A tyrosine is the only aromatic residue in the site addressed here, a helical surface of a nucleotidyltransferase from Ignavibacteriales. Around it, leucines and valines form a nonpolar strip bordered by glutamates, lysines and small polar side chains. The target sequence may represent just one domain of the protein.

Target: MKKELEYSIKKFEAACLRLTEGVNSVKDDLDKDGVIQRFEFTFELLWKTVKLYLEERGILCKSPKDCLQQAFKYGMISDEQVYLNMLNDRNRTSHLYDQSTSEEIYTNIKSNYVEAISYLLVKIKTD

The starting design is a 68-residue minibinder: SHETDEERKASLRRIRAFLRVLLRNARAELSAVLKSDDDSPEYARKIARLEGQIRSLEQILRHIRAHL

Co-folded model of the target and the binder:
């Protein structure tokens, strides 16, 4: 395993643990905003780690969407749609943002994304 | 540098700990929803989401166990 990939996995793991800690300790709307922010950061590390992981295996991808689609084709992830939904929600946090959208994204993180992110991390570490 | 088997297992145990909390919370929430005896479509959707989340978390935890 190349040093760059190894470092990326360590950063991704740290972000994932902070995200799960945040989800498990939410008490109010400020906490939910913190979870969304941790999700944004964790998702950036997720797709960049996927990129490096696939590159080491001879598969090139250049965008978040392309990298997630290649990860599915390679068998790294089994539910492509959940990860594409993450990308969509990540993009929604970057530009326009209101309370109902914030609540929807938080609910998606809590009920779907945190376990999918955690599974990908586990998959990489048990490869 | 490369991760030792002990470092990898320690990492998996930390992930397991956080996922166990998530699972416990999802199970408690499902139990509370079921006790409310509400037949609304909103409650039915919430039950389905919680059941799906619990199944997913259980699968991940089984995978971790197989590698410890």

All structures and outcomes are computed rather than measured, with the effect of each change inferred from how a prediction model rates the interface.

The binder meets the target with two helices. The first lays L12, I15, F18, L19 and L22 along a path running from the target's V122 and L121 to its N24 and V114. The second brings I60, H63 and I64 against the target's Y119 and V122. The binder's E3 and E29 form salt bridges with the target's K125 and K110, respectively. In each round, a script alters the current lead, the best design so far, and the variant is compared with it.

## Round 1: R8->D

The change R8->D, in the binder's first helix, is strongly disfavored by the calculation. R8 only grazes the target's K125 and T126, yet with aspartate the model cannot place the binder reliably. The old contacts do not explain so large an effect, particularly since an acid might be expected to suit a nearby lysine. Aspartate is a poor helix former, so the cost may lie within the binder. The starting design remains the current lead.

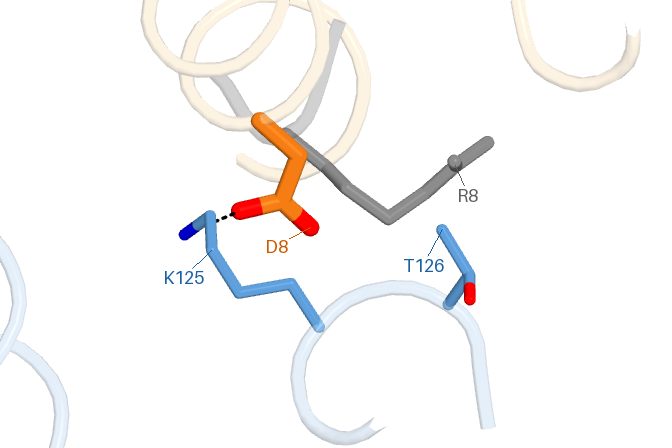
The binder's R8->D change near the target's K125 and T126, with the old side chain in gray, the new one in orange and target residues in blue. Each close-up shows one of several predicted models, with close polar atoms joined by dashes; the description keeps to bonds found in a majority of the models.

## Round 2: I60->V

In the second helix, I60->V is predicted to be harmless but brings no clear gain. Isoleucine rests against the target's E115 and Y119, whereas valine, one carbon smaller, meets S118 and Y119. The binder's Q53 and S56 pick up contacts with E115, which may offset the loss. Either branched, nonpolar side chain appears adequate beside the tyrosine ring, and the current lead keeps I60.

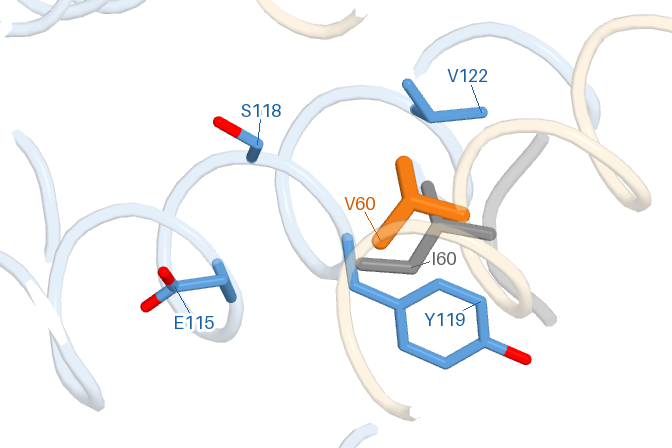
I60->V in the binder, shown with the target's E115, S118, Y119 and V122.

## Round 3: I15->K

Predicted binding is much weaker with I15->K. This first-helix isoleucine sits against the target's L121 and V122, in the nonpolar strip, and the lysine variant yields no dependable arrangement of the complex. A likely reason is that a charged group must shed water to occupy this spot, with the target's like-charged K125 nearby. The change is discarded.

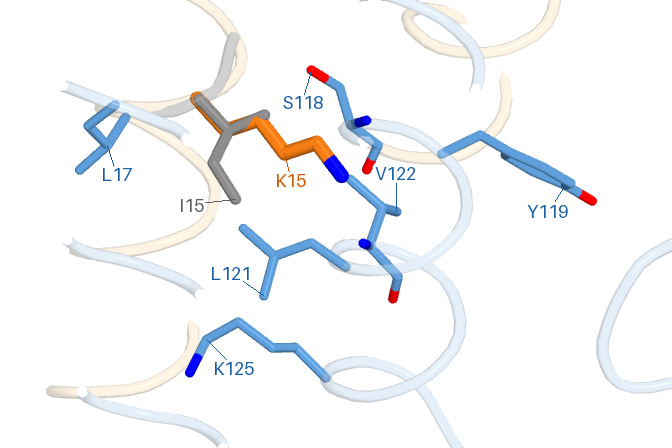
The I15->K variant laid onto the earlier design's pose, near the target's L17, L121, V122 and K125.

## Round 4: S11->I + N25->Y

Together, S11->I + N25->Y are predicted to impair binding severely. Both positions lie in the first helix, where S11 hydrogen-bonds to the target's E13 and touches K125, while N25 just brushes the target's N24. The variant's placement is too uncertain to read new contacts from it. Isoleucine cannot supply the serine's hydrogen bond, and tyrosine adds considerable bulk, but their effects cannot be separated. Neither is kept.

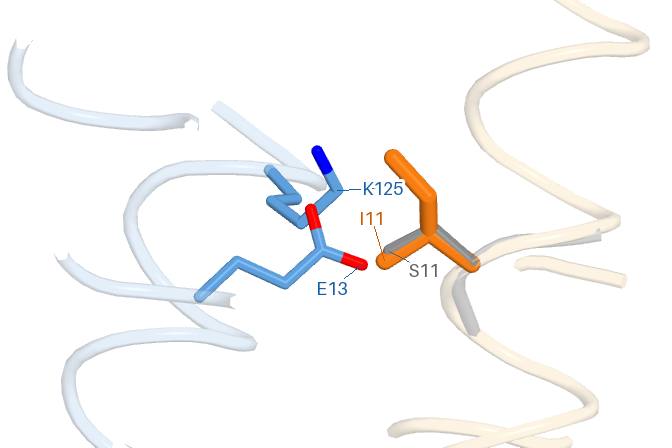
S11->I, with the variant overlaid on the earlier design's pose, beside the target's E13 and K125.

## Round 5: L22->F

With L22->F, predicted binding is stronger. The leucine, in the first helix, contacts the target's N24 and V114. Phenylalanine keeps both, extends to T20 and V23, and makes a backbone hydrogen bond to N24. The broad ring plausibly covers this partly nonpolar patch more fully. Elsewhere, the binder's S11 gains a hydrogen bond to the target's K125, while its L12 and I15 lose contact with V122, suggesting a small shift of the helix. This variant becomes the current lead.

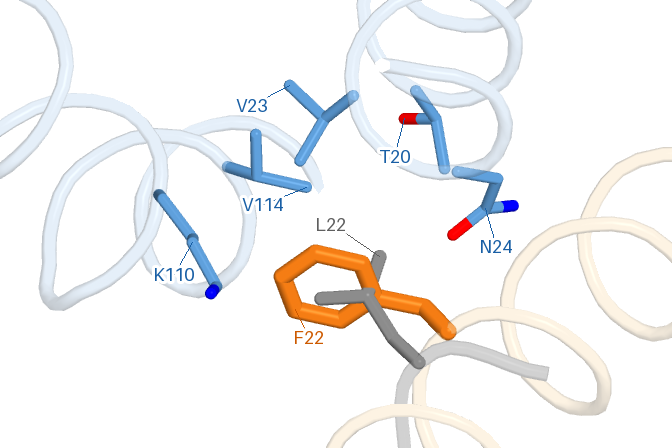
L22->F among the target's T20, V23, N24, K110 and V114.

## Round 6: I64->F

The calculation strongly disfavors I64->F. Near the end of the second helix, I64 leans on the target's V122, and with phenylalanine no reliable complex emerges. The position stays nonpolar, so shape is the more probable problem: a rigid ring may not fit where the binder's helices converge on that valine. The current lead retains I64.

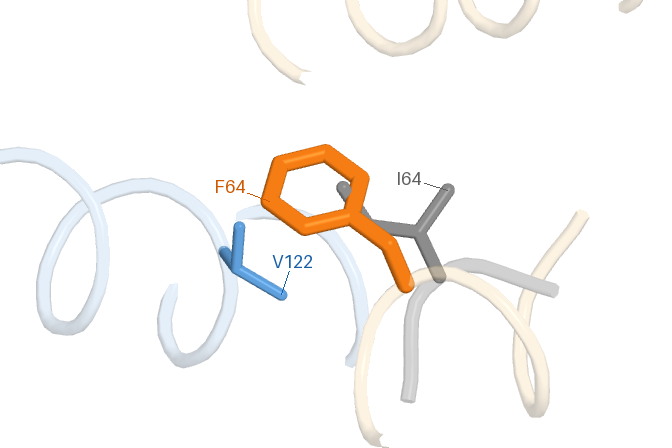
I64->F next to the target's V122.

## Round 7: S11->Y

S11->Y is predicted to be harmful. In the current lead, the serine hydrogen-bonds to the target's E13 and K125. Tyrosine touches both and also reaches L17 and L121, but makes neither hydrogen bond. The binder also loses the salt bridge from its R14 to E13 and the contact between its I15 and L121. The added surface apparently fails to repay these losses, and serine stays.

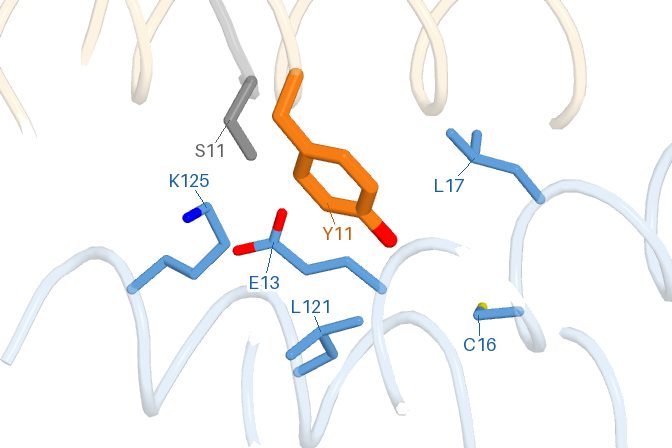
S11->Y with the target's E13, C16, L17, L121 and K125.

## Round 8: R49->Q

Predicted binding weakens with R49->Q, in the second helix. Arginine lies against the target's S111. Glutamine preserves that contact and adds a hydrogen bond to the S111 backbone, so the contacts do not account for the result. Arginine's length or positive charge may matter in ways they do not reveal. The change is dropped.

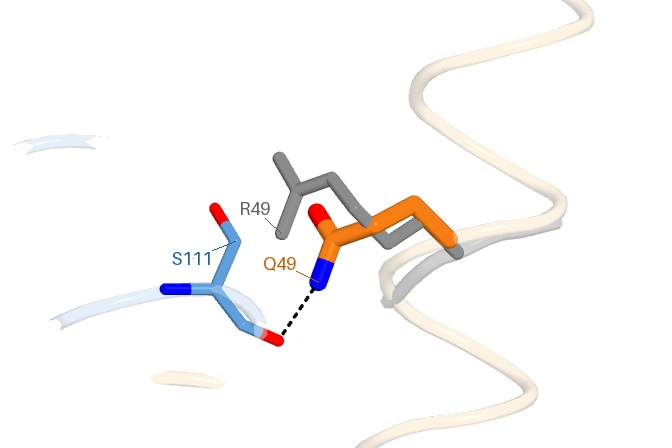
R49->Q beside the target's S111.

## Round 9: F22->Q

The change F22->Q is predicted to impair binding greatly. Where the ring spans the target's T20, V23, N24 and V114, glutamine reaches only V114, and the backbone hydrogen bond to N24 disappears. One turn away, the binder's F18 loses its contact with E21 and its own backbone bond to N24. Phenylalanine thus outranks both leucine and glutamine, consistent with a need for a large nonpolar surface here. F22 is retained.

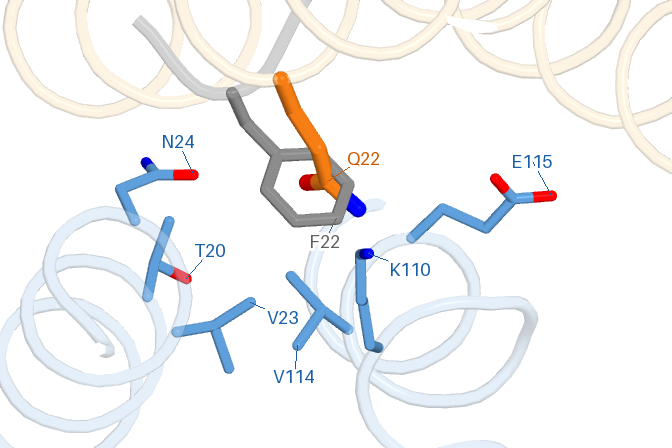
F22->Q shown with the target's T20, V23, N24, K110, V114 and E115.

## Round 10: R8->L + I15->T

The pair R8->L + I15->T is heavily disfavored by the calculation. In the current lead, R8 skims the target's K125 and I15 rests on L121, while the variant has no trustworthy docked position. Threonine is smaller and more polar than isoleucine, so a poorer match to the nonpolar strip would agree with round 3. However, round 1 shows that replacing R8 can also be costly, and the loss cannot be assigned to either change. Both are discarded.

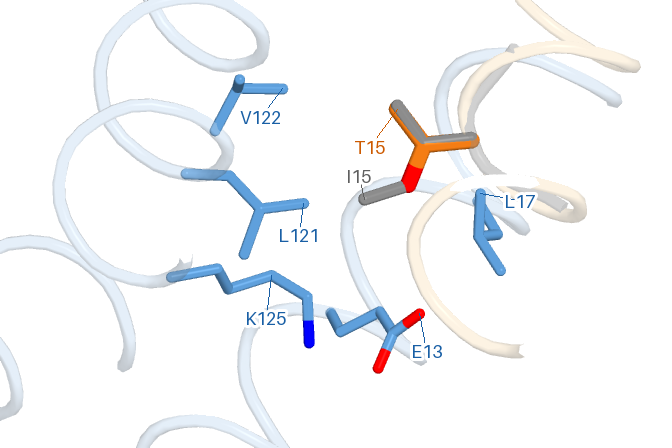
I15->T near the target's E13, L17, L121, V122 and K125.

## Round 11: R49->W

R49->W makes predicted binding weaker. Tryptophan gives up arginine's contact with the target's S111 and settles against N112 instead. Neither a shorter amide nor a large ring matches arginine here, which suggests that a long, flexible, charged side chain suits this polar edge of the site. The current lead is unchanged.

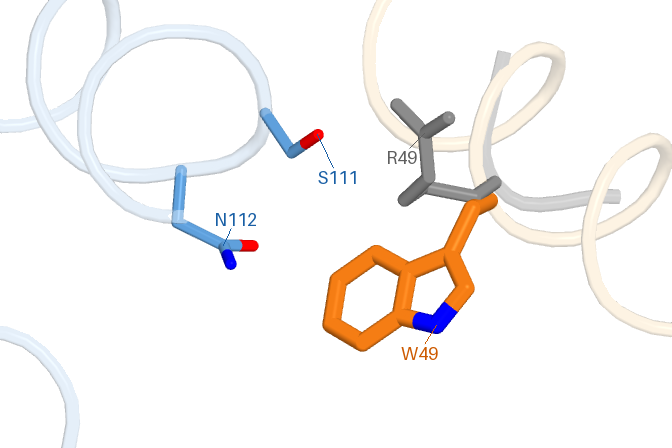
R49->W beside the target's S111 and N112.

## Round 12: S11->N

The calculation finds S11->N very harmful to predicted binding. Serine's hydrogen bonds to the target's E13 and K125 give way to a complex that cannot be modelled with confidence. Asparagine can both donate and accept hydrogen bonds, so polarity alone appears insufficient. The short reach and particular geometry of the serine hydroxyl may be what counts, and S11 stays.

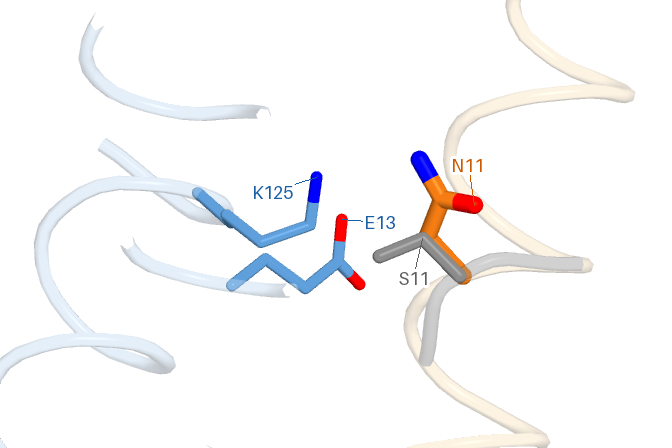
S11->N near the target's E13 and K125.

## Round 13: F18->L

In the first helix, F18->L is predicted to improve binding. Leucine keeps the phenylalanine's contacts with the target's L17, T20 and E21, along with the backbone hydrogen bond to N24. The binder's I15 now reaches L17 as well, although its E3 comes close to the like-charged E13. The smaller side chain may let the helix seat more comfortably, but the nearly identical contacts leave the cause uncertain. L18 joins F22 in the current lead.

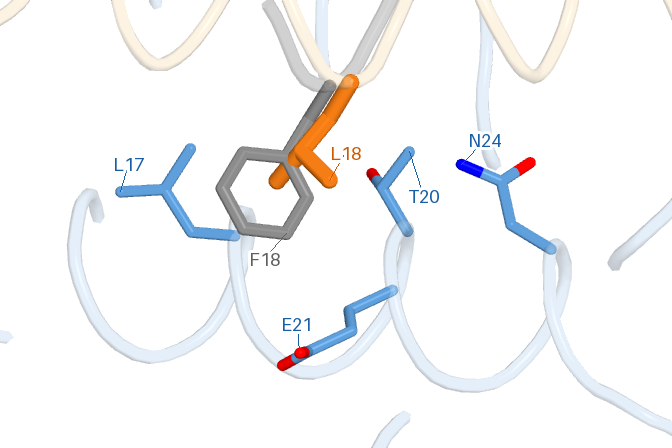
F18->L against the target's L17, T20, E21 and N24.

## Round 14: S11->M

Predicted binding is far weaker for S11->M. Methionine touches the target's E13, L17 and K125 but gives up the serine's hydrogen bond to E13. As with tyrosine, the salt bridge between the binder's R14 and E13 is lost too. Every replacement tried here is larger than serine and may disturb the polar contacts around E13. Size alone does not set the penalty, however, since tyrosine costs less than asparagine or methionine. The change is not carried forward.

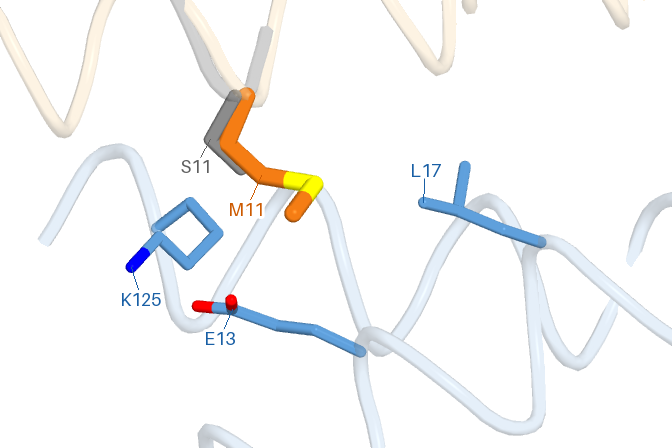
S11->M with the target's E13, L17 and K125.

## Round 15: L57->T

L57->T, in the second helix, is favored by the calculation. Both the old and new side chains make only marginal contact with the target's E115, so the differences lie elsewhere. The binder's I15 regains V122, and its F22 and S56 meet E115. Meanwhile, F22 stops resting on N24, and the binder's Q53 loses its hydrogen bonds to the backbone of the target's K110 and S111. The smaller residue may act indirectly, by letting the helices resettle. T57 enters the current lead.

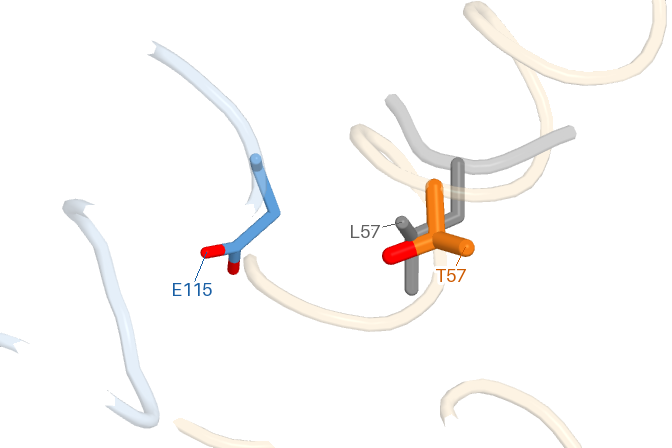
L57->T near the target's E115.

## Round 16: S56->N + Q59->K

The second-helix changes S56->N + Q59->K are together predicted to be helpful. Asparagine maintains the serine's contact with the target's E115. Q59 has no consistent partner on the target, whereas lysine lies against Y119, and the binder's S11 loses its contact with K125. Lysine's long carbon chain suits an aromatic face and could explain the gain, but neither change is tested alone. Both are kept.

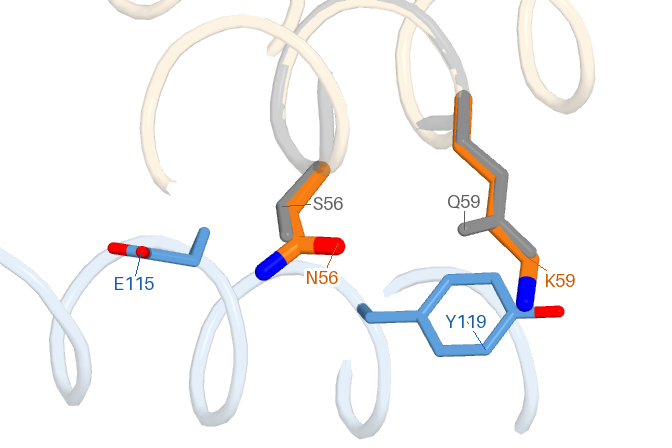
S56->N + Q59->K beside the target's E115 and Y119.

## The resulting design

The best design overall carries F18->L + L22->F + S56->N + L57->T + Q59->K. Its interface is modelled with confidence, and its predicted binding is much stronger than that of the starting design.

Final sequence: SHETDEERKASLRRIRALLRVFLRNARAELSAVLKSDDDSPEYARKIARLEGQIRNTEKILRHIRAHL

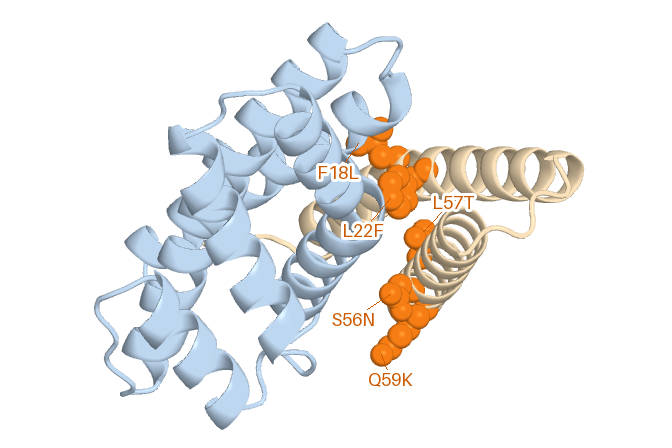
The whole final complex, with the target in pale blue, the binder in pale orange and the side chains that differ from the start as orange spheres.

## What the target wants

The predictions favor a nonpolar center with closely matched side chains. Isoleucines at binder positions 15 and 64 cover the target's L17, L121 and V122, and either isoleucine or valine serves at 60, beside Y119. Leucine is preferred to phenylalanine at 18, against the target's L17, T20 and E21, while phenylalanine is preferred at 22, against V23 and V114.

At the margins, the predictions favor serine at binder position 11, which joins R14 in engaging the target's E13, and arginine at 8 and 49. Threonine is preferred to leucine at 57, and N56 with K59 is favored as a pair near the target's E115 and Y119. The salt bridges from the binder's E3 and E29 to the target's K125 and K110 persist, although their value is untested.

The calculations argue against lysine at 15, glutamine at 22, phenylalanine at 64, aspartate at 8, glutamine or tryptophan at 49, and larger side chains at 11, even ones that touch more of the target.